# Substitutions in a nanobody against a DUF255 domain-containing protein

The target was a DUF255 domain-containing protein from Flavobacteriales.

Target sequence: MRACVAWIVLLWALFGAQPATAQHDVDLEQWRAWYREAAASQTGSVMVGHMASDCGTCEGHPLSHGFLAVSNLMVADELWNPLEKIEIFNAWQPVLESAVAALPEHPDLALLRLGVQTHVPSILNYSNNTRADRLLVERALAQGHWSTDRIHAAFVRDFLMYLKSL

Starting nanobody, numbered sequentially along the chain: QVQLQESGGGSVQAGGSLRLSCVASGSIISRYIMDWYRQAPGKQRELVAGINRAGTLKYGDFVKGRFTISRDNAKNTVYLQMDSLKPEDTAVYYCAARRGSLFGDDYDYWGHGTQVTVSS

All structures here were predicted, and every statement about binding was inferred from them rather than measured.

## 1. A54I

The first mutant carried A54I in CDR2 and was predicted to bind worse than the starting nanobody, which remained the template. A54 had only grazed target T43, S45 and E78, and with isoleucine the nanobody could not be placed reliably. Those light contacts may have left too little room for a branched side chain.

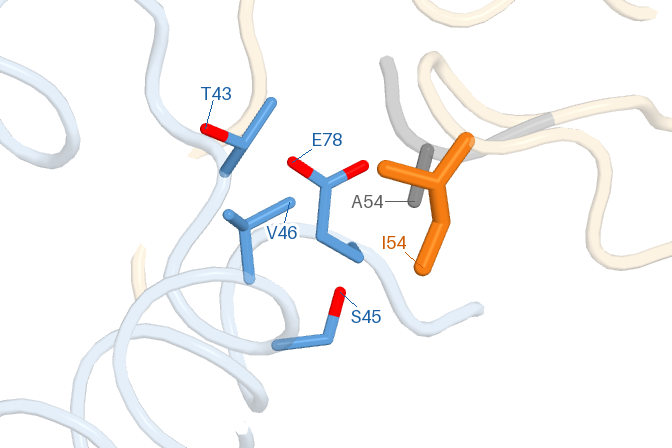
A54I beside target T43, S45, V46 and E78, with the old side chain gray, the new one orange and target residues blue. Dashes in these pictures mark polar contacts in a single prediction; some don't hold up in repeat predictions, and the text doesn't count them.

## 2. D35Y

With D35Y in CDR1, predicted affinity was far lower. D35 had hydrogen-bonded to target W80, which was also packed against nanobody I33, L47, N52 and K58. The mutant gave no convincing complex, probably because tyrosine removed a good acceptor for the indole NH and pushed a ring into an occupied space.

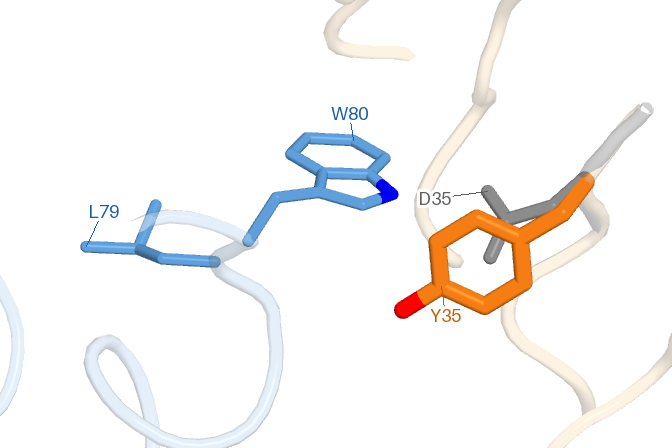
D35Y overlaid on the template's pose, near target L79 and W80.

## 3. K58H

Substituting K58H in CDR2 left predicted affinity essentially unchanged, and the template kept lysine. Histidine lay against target W80 as lysine had, suggesting that this contact depended more on surface than on a full positive charge. Elsewhere, nanobody R98 lost its hydrogen bonds to the backbone of target D77 and L79, without an evident net cost.

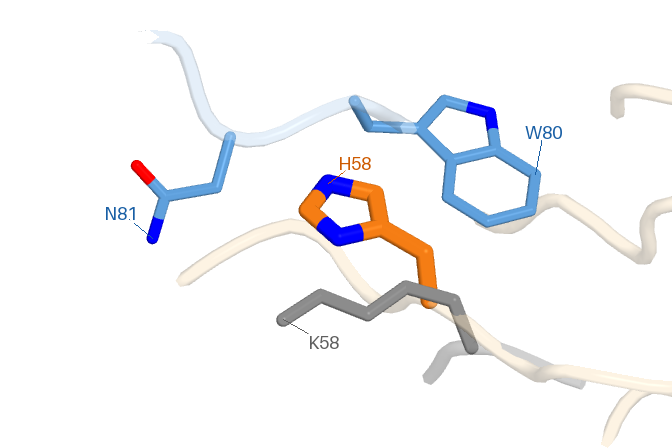
K58H with target W80 and N81.

## 4. A54G and S101R

Pairing A54G with S101R in CDR3 was expected to hurt binding, and the pair was not retained. A54 had brushed target T43, S45 and E78, while S101 had hydrogen-bonded through its backbone to target K85. No dependable binding mode emerged. Arginine could in principle keep a backbone bond, so the old contacts offered no clear explanation, and neither substitution could be blamed alone.

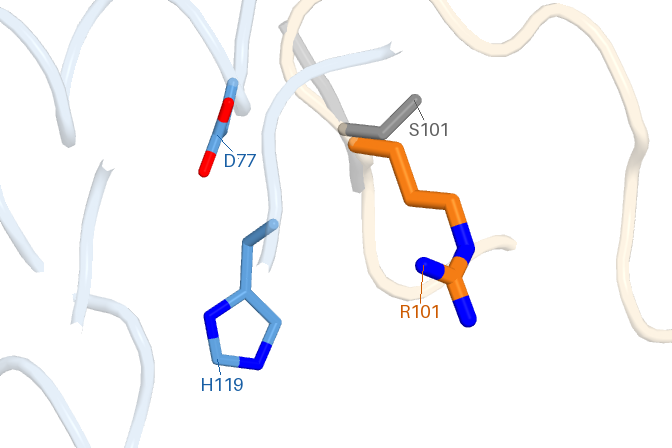
S101R with target D77 and H119.

## 5. N52S, R53Q and F103L

The triple mutant N52S, R53Q and F103L was predicted to bind better and became the template. S52 only skimmed target E78 and W80, where asparagine had packed. Q53 still touched target S41 and Q42 and hydrogen-bonded to Q42, but gave up arginine's bonds to their backbone and its contacts with T43 and E78. L103 kept phenylalanine's hydrophobic partners, target I86, P121 and L124, while leaving K85.

Nearby, nanobody A54 settled against target T43, L102 packed against target K85, and the G100 backbone gained a hydrogen bond to target Q42. R98 lost its bond to the target D77 backbone. Smaller side chains may have let the loops seat better, though their contributions could not be separated here.

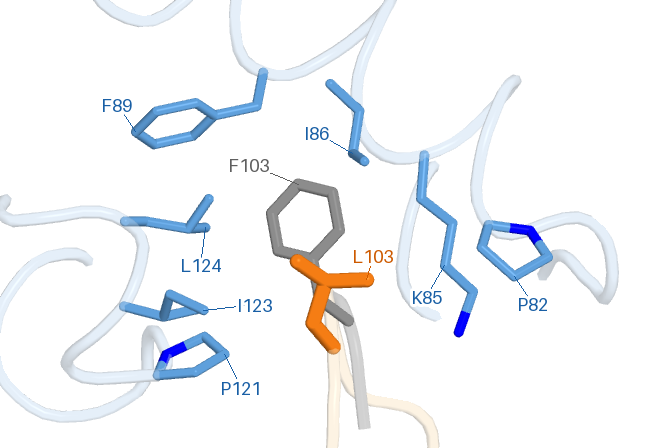
F103L among target K85, I86, F89, P121 and L124.

## 6. R98T

Predicted affinity decreased sharply with R98T in CDR3. R98 had hydrogen-bonded to the backbone of target L79 while lying close to the like charge of target K85. Threonine would have relieved that repulsion, yet no reliable complex was found. Arginine's reach and bulk apparently mattered more than the unfavorable charge.

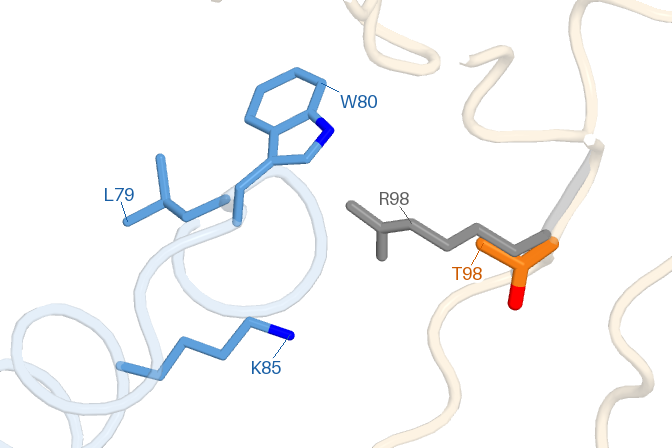
R98T superimposed on the template's pose, with target L79, W80 and K85.

## 7. R99Y and L102P

A mutant combining R99Y and L102P was predicted to bind far worse. R99 had rested against target Q42, and L102 against target K85, F89, V120, P121 and L124; the new residues had no well-defined placement. Proline would cover less of that largely hydrophobic patch and constrain the CDR3 backbone, making it a plausible cause, although tyrosine may also have contributed.

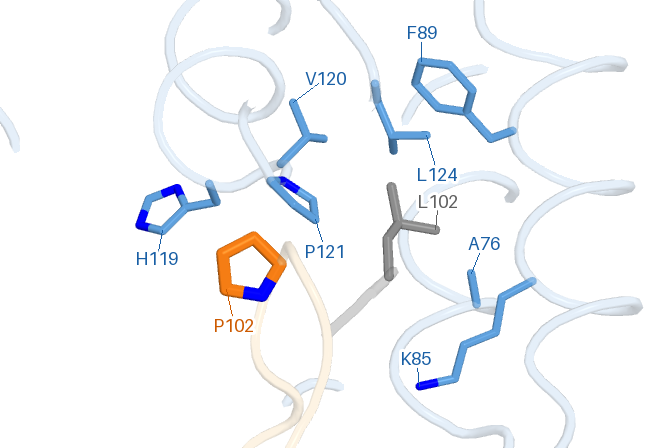
L102P laid onto the template's pose, among target K85, F89, V120, P121 and L124.

## 8. I51M, A54V and L103Q

Together, I51M, A54V and L103Q gave a much lower predicted affinity, leaving the template unchanged. I51 had scarcely reached target W80, A54 had leaned on target T43, and L103 had covered target I86, P121 and L124. The mutant's position on the target was uncertain. A polar amide on the hydrophobic patch and valine crowding T43 were both reasonable suspects, but neither was tested alone.

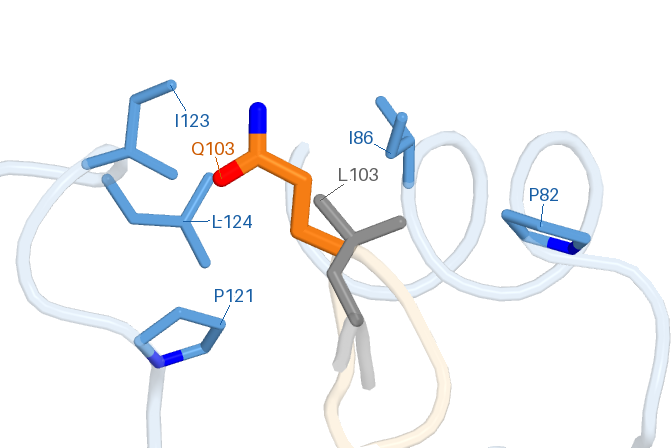
L103Q with target P82, I86, P121, I123 and L124.

## 9. T56I

The CDR2 substitution T56I was expected to help binding and entered the template. Threonine had made only glancing contact with target E78 and W80. Isoleucine packed against E78 and L79, and nanobody S52 gained a hydrogen bond to E78. The larger nonpolar side chain probably filled space beside the leucine and the aliphatic part of the glutamate, while preserving threonine's beta branching.

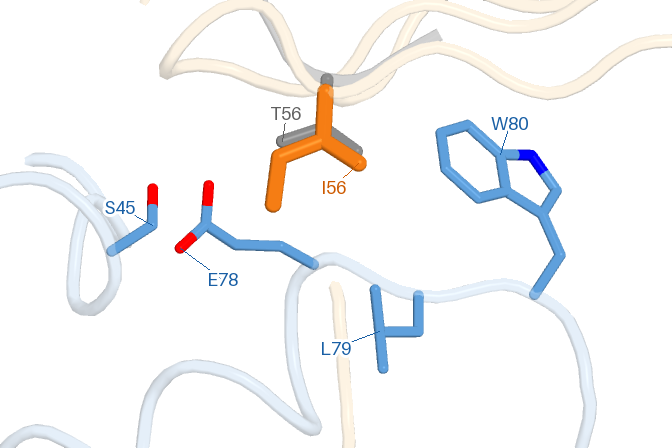
T56I with target S45, E78, L79 and W80.

## 10. R98S, S101D and L102I

Changing CDR3 by R98S, S101D and L102I greatly decreased predicted affinity. In the template, R98 had bonded to the target L79 backbone, the backbones of S101 and L102 had bonded to target K85 and D77 respectively, and L102 had occupied the hydrophobic patch. The mutant yielded no trustworthy arrangement. Lost reach at 98, a negative charge near target D77 and altered branching at 102 could each have played a part.

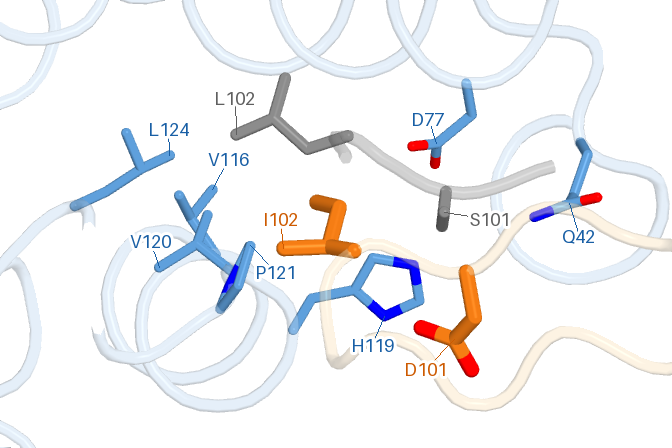
L102I and S101D overlaid on the template's pose, near target Q42, D77, V120, P121 and L124.

## 11. A54P and I56D

The CDR2 pair A54P and I56D was expected to hurt binding severely. A54 had contacted target T43, and I56 had covered target E78 and L79, but the mutant could not be positioned with any certainty. Aspartate would exchange nonpolar packing for a like charge beside E78, and proline might distort the turn; the two effects remained entangled.

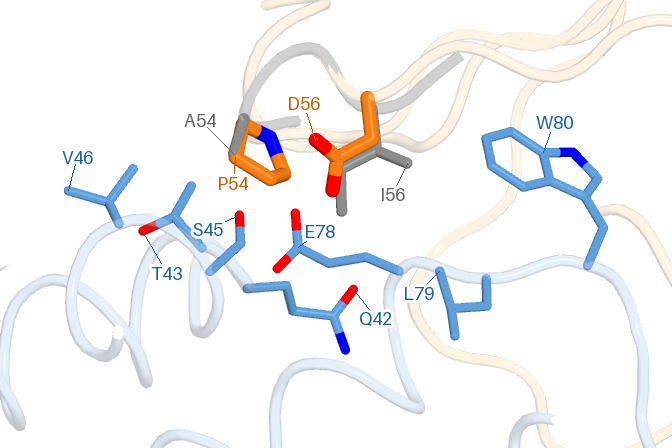
I56D and A54P superimposed on the template's pose, with target T43, S45, E78, L79 and W80.

## 12. R98G

The single mutant R98G was predicted to bind much worse, so arginine stayed. Glycine removed the side chain that had reached the target L79 backbone, and no credible complex remained. As with threonine, removing the charge near target K85 did not compensate. Since the K58H mutant had lost the L79 bond without penalty, arginine may also have contributed by filling space or supporting CDR3.

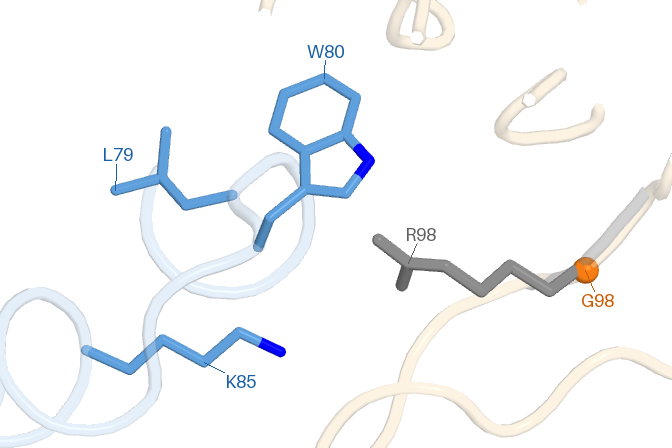
R98G laid onto the template's pose, beside target L79, W80 and K85.

## 13. A54G

On its own, A54G increased predicted affinity and was carried forward. Alanine's packing against target T43 gave way to a hydrogen bond from the G54 backbone to target E78. Nanobody I56 gained contact with target W80, while R99 lost contact with target Q42. Glycine probably let the turn approach E78 more closely, consistent with the poor showing of larger residues here. The earlier unfavorable mutant with G54 had also carried S101R and lacked the intervening substitutions.

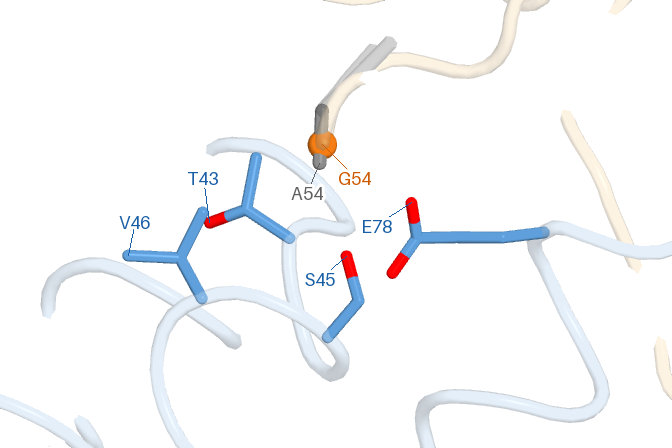
A54G with target T43, S45, V46 and E78.

## 14. Q53R

Restoring the original arginine through Q53R made predicted affinity far lower, and the template kept glutamine. Q53 had packed against target Q42 and hydrogen-bonded to it. Arginine still touched Q42 but bonded to its backbone, and the bond from nanobody G100 to Q42 disappeared. Glutamine may have held Q42 where CDR3 could also engage it, although these modest changes did not fully explain so large a loss.

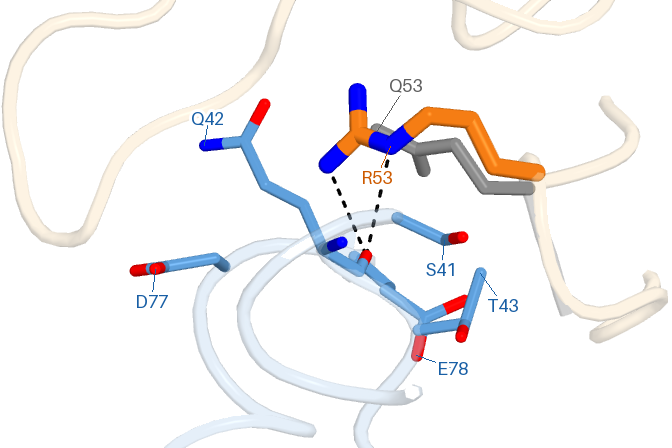
Q53R with target S41, Q42, T43, D77 and E78.

## 15. S101R and Y107E

Predicted affinity was higher with S101R and Y107E in CDR3, and both joined the template. R101 kept serine's backbone hydrogen bond to target K85, and neither residue at 107 touched the target consistently, so the contacts did not explain the gain. Attraction between R101 and nearby target D77 was conceivable, as was an effect of E107 on the loop. Given the fourth mutant, any benefit of R101 probably depended on its surroundings.

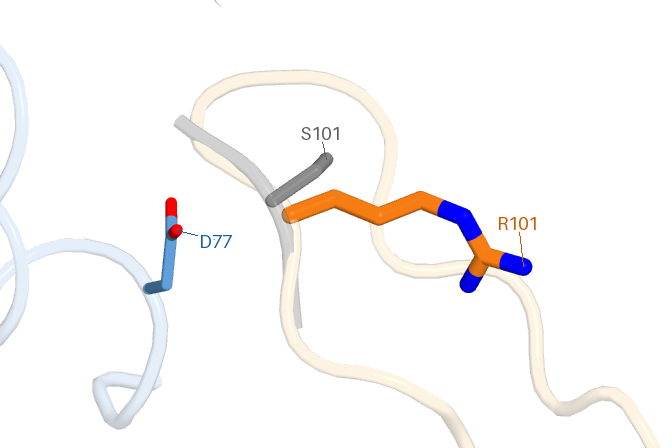
S101R beside target D77.

## 16. Q53R and K58Q

Combining Q53R with K58Q was expected to hurt binding greatly, and neither was kept. Q58 lay against target W80 as lysine had. R53 exchanged glutamine's hydrogen bond for bonds to the backbone of target S41 and Q42 and added contact with T43, while nanobody G100 again lost its bond to Q42. The resemblance to Q53R alone pointed to arginine as the likely cause.

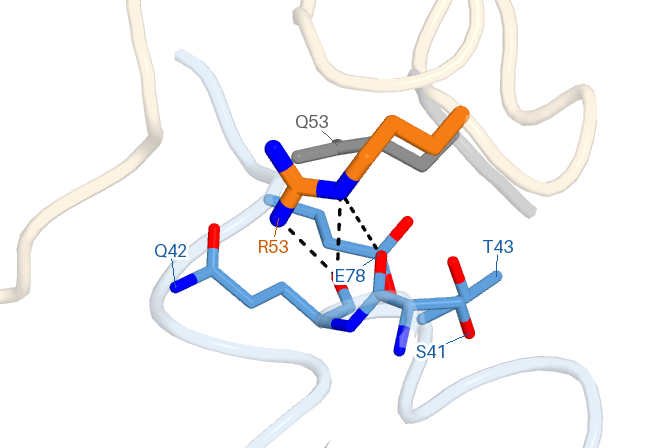
Q53R with target S41, Q42, T43 and E78.

## The final design and what the predictions favored

The best design was the fifteenth mutant, which carried N52S, R53Q, A54G, T56I, S101R, F103L and Y107E. It had a confidently modelled interface and was predicted to bind far better than the starting nanobody.

Final sequence: QVQLQESGGGSVQAGGSLRLSCVASGSIISRYIMDWYRQAPGKQRELVAGISQGGILKYGDFVKGRFTISRDNAKNTVYLQMDSLKPEDTAVYYCAARRGRLLGDDEDYWGHGTQVTVSS

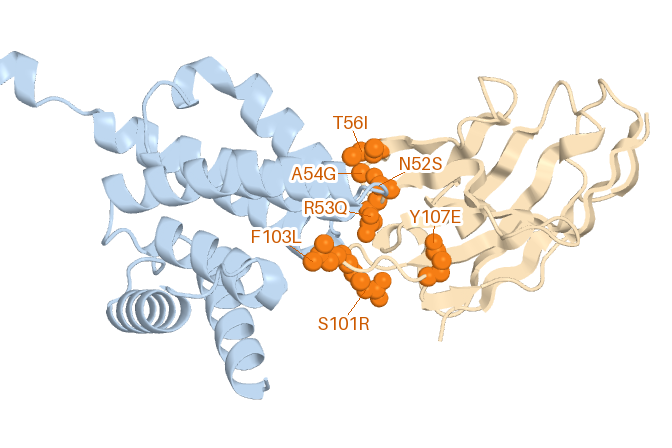
The final complex, with the target pale blue, the nanobody pale orange and side chains that differ from the start as orange spheres.

Around target E78, L79 and W80, the predictions favored close packing with a few well-placed hydrogen bonds. Nanobody I33, L47, I56 and K58 surrounded W80, D35 bonded to it, and S52 and the G54 backbone bonded to E78. This region appeared to want a small acceptor at 35, a minimal residue at 54 and a nonpolar one at 56, while 58 tolerated histidine. At target Q42, the preference was for glutamine at 53, accompanied by a backbone bond from G100.

On the target's hydrophobic patch of I86, V120, P121 and L124, the favored design placed leucines at 102 and 103. Beside them, the long side chain of R98 reached the target L79 backbone despite nearby target K85, which in the final model formed a salt bridge with nanobody D105.

The predictions argued against bulk at 35 or 54, a return to arginine at 53 and a short side chain at 98. With less certainty, because they came only in combinations, they also disfavored aspartate at 56, proline or isoleucine at 102 and a polar residue at 103.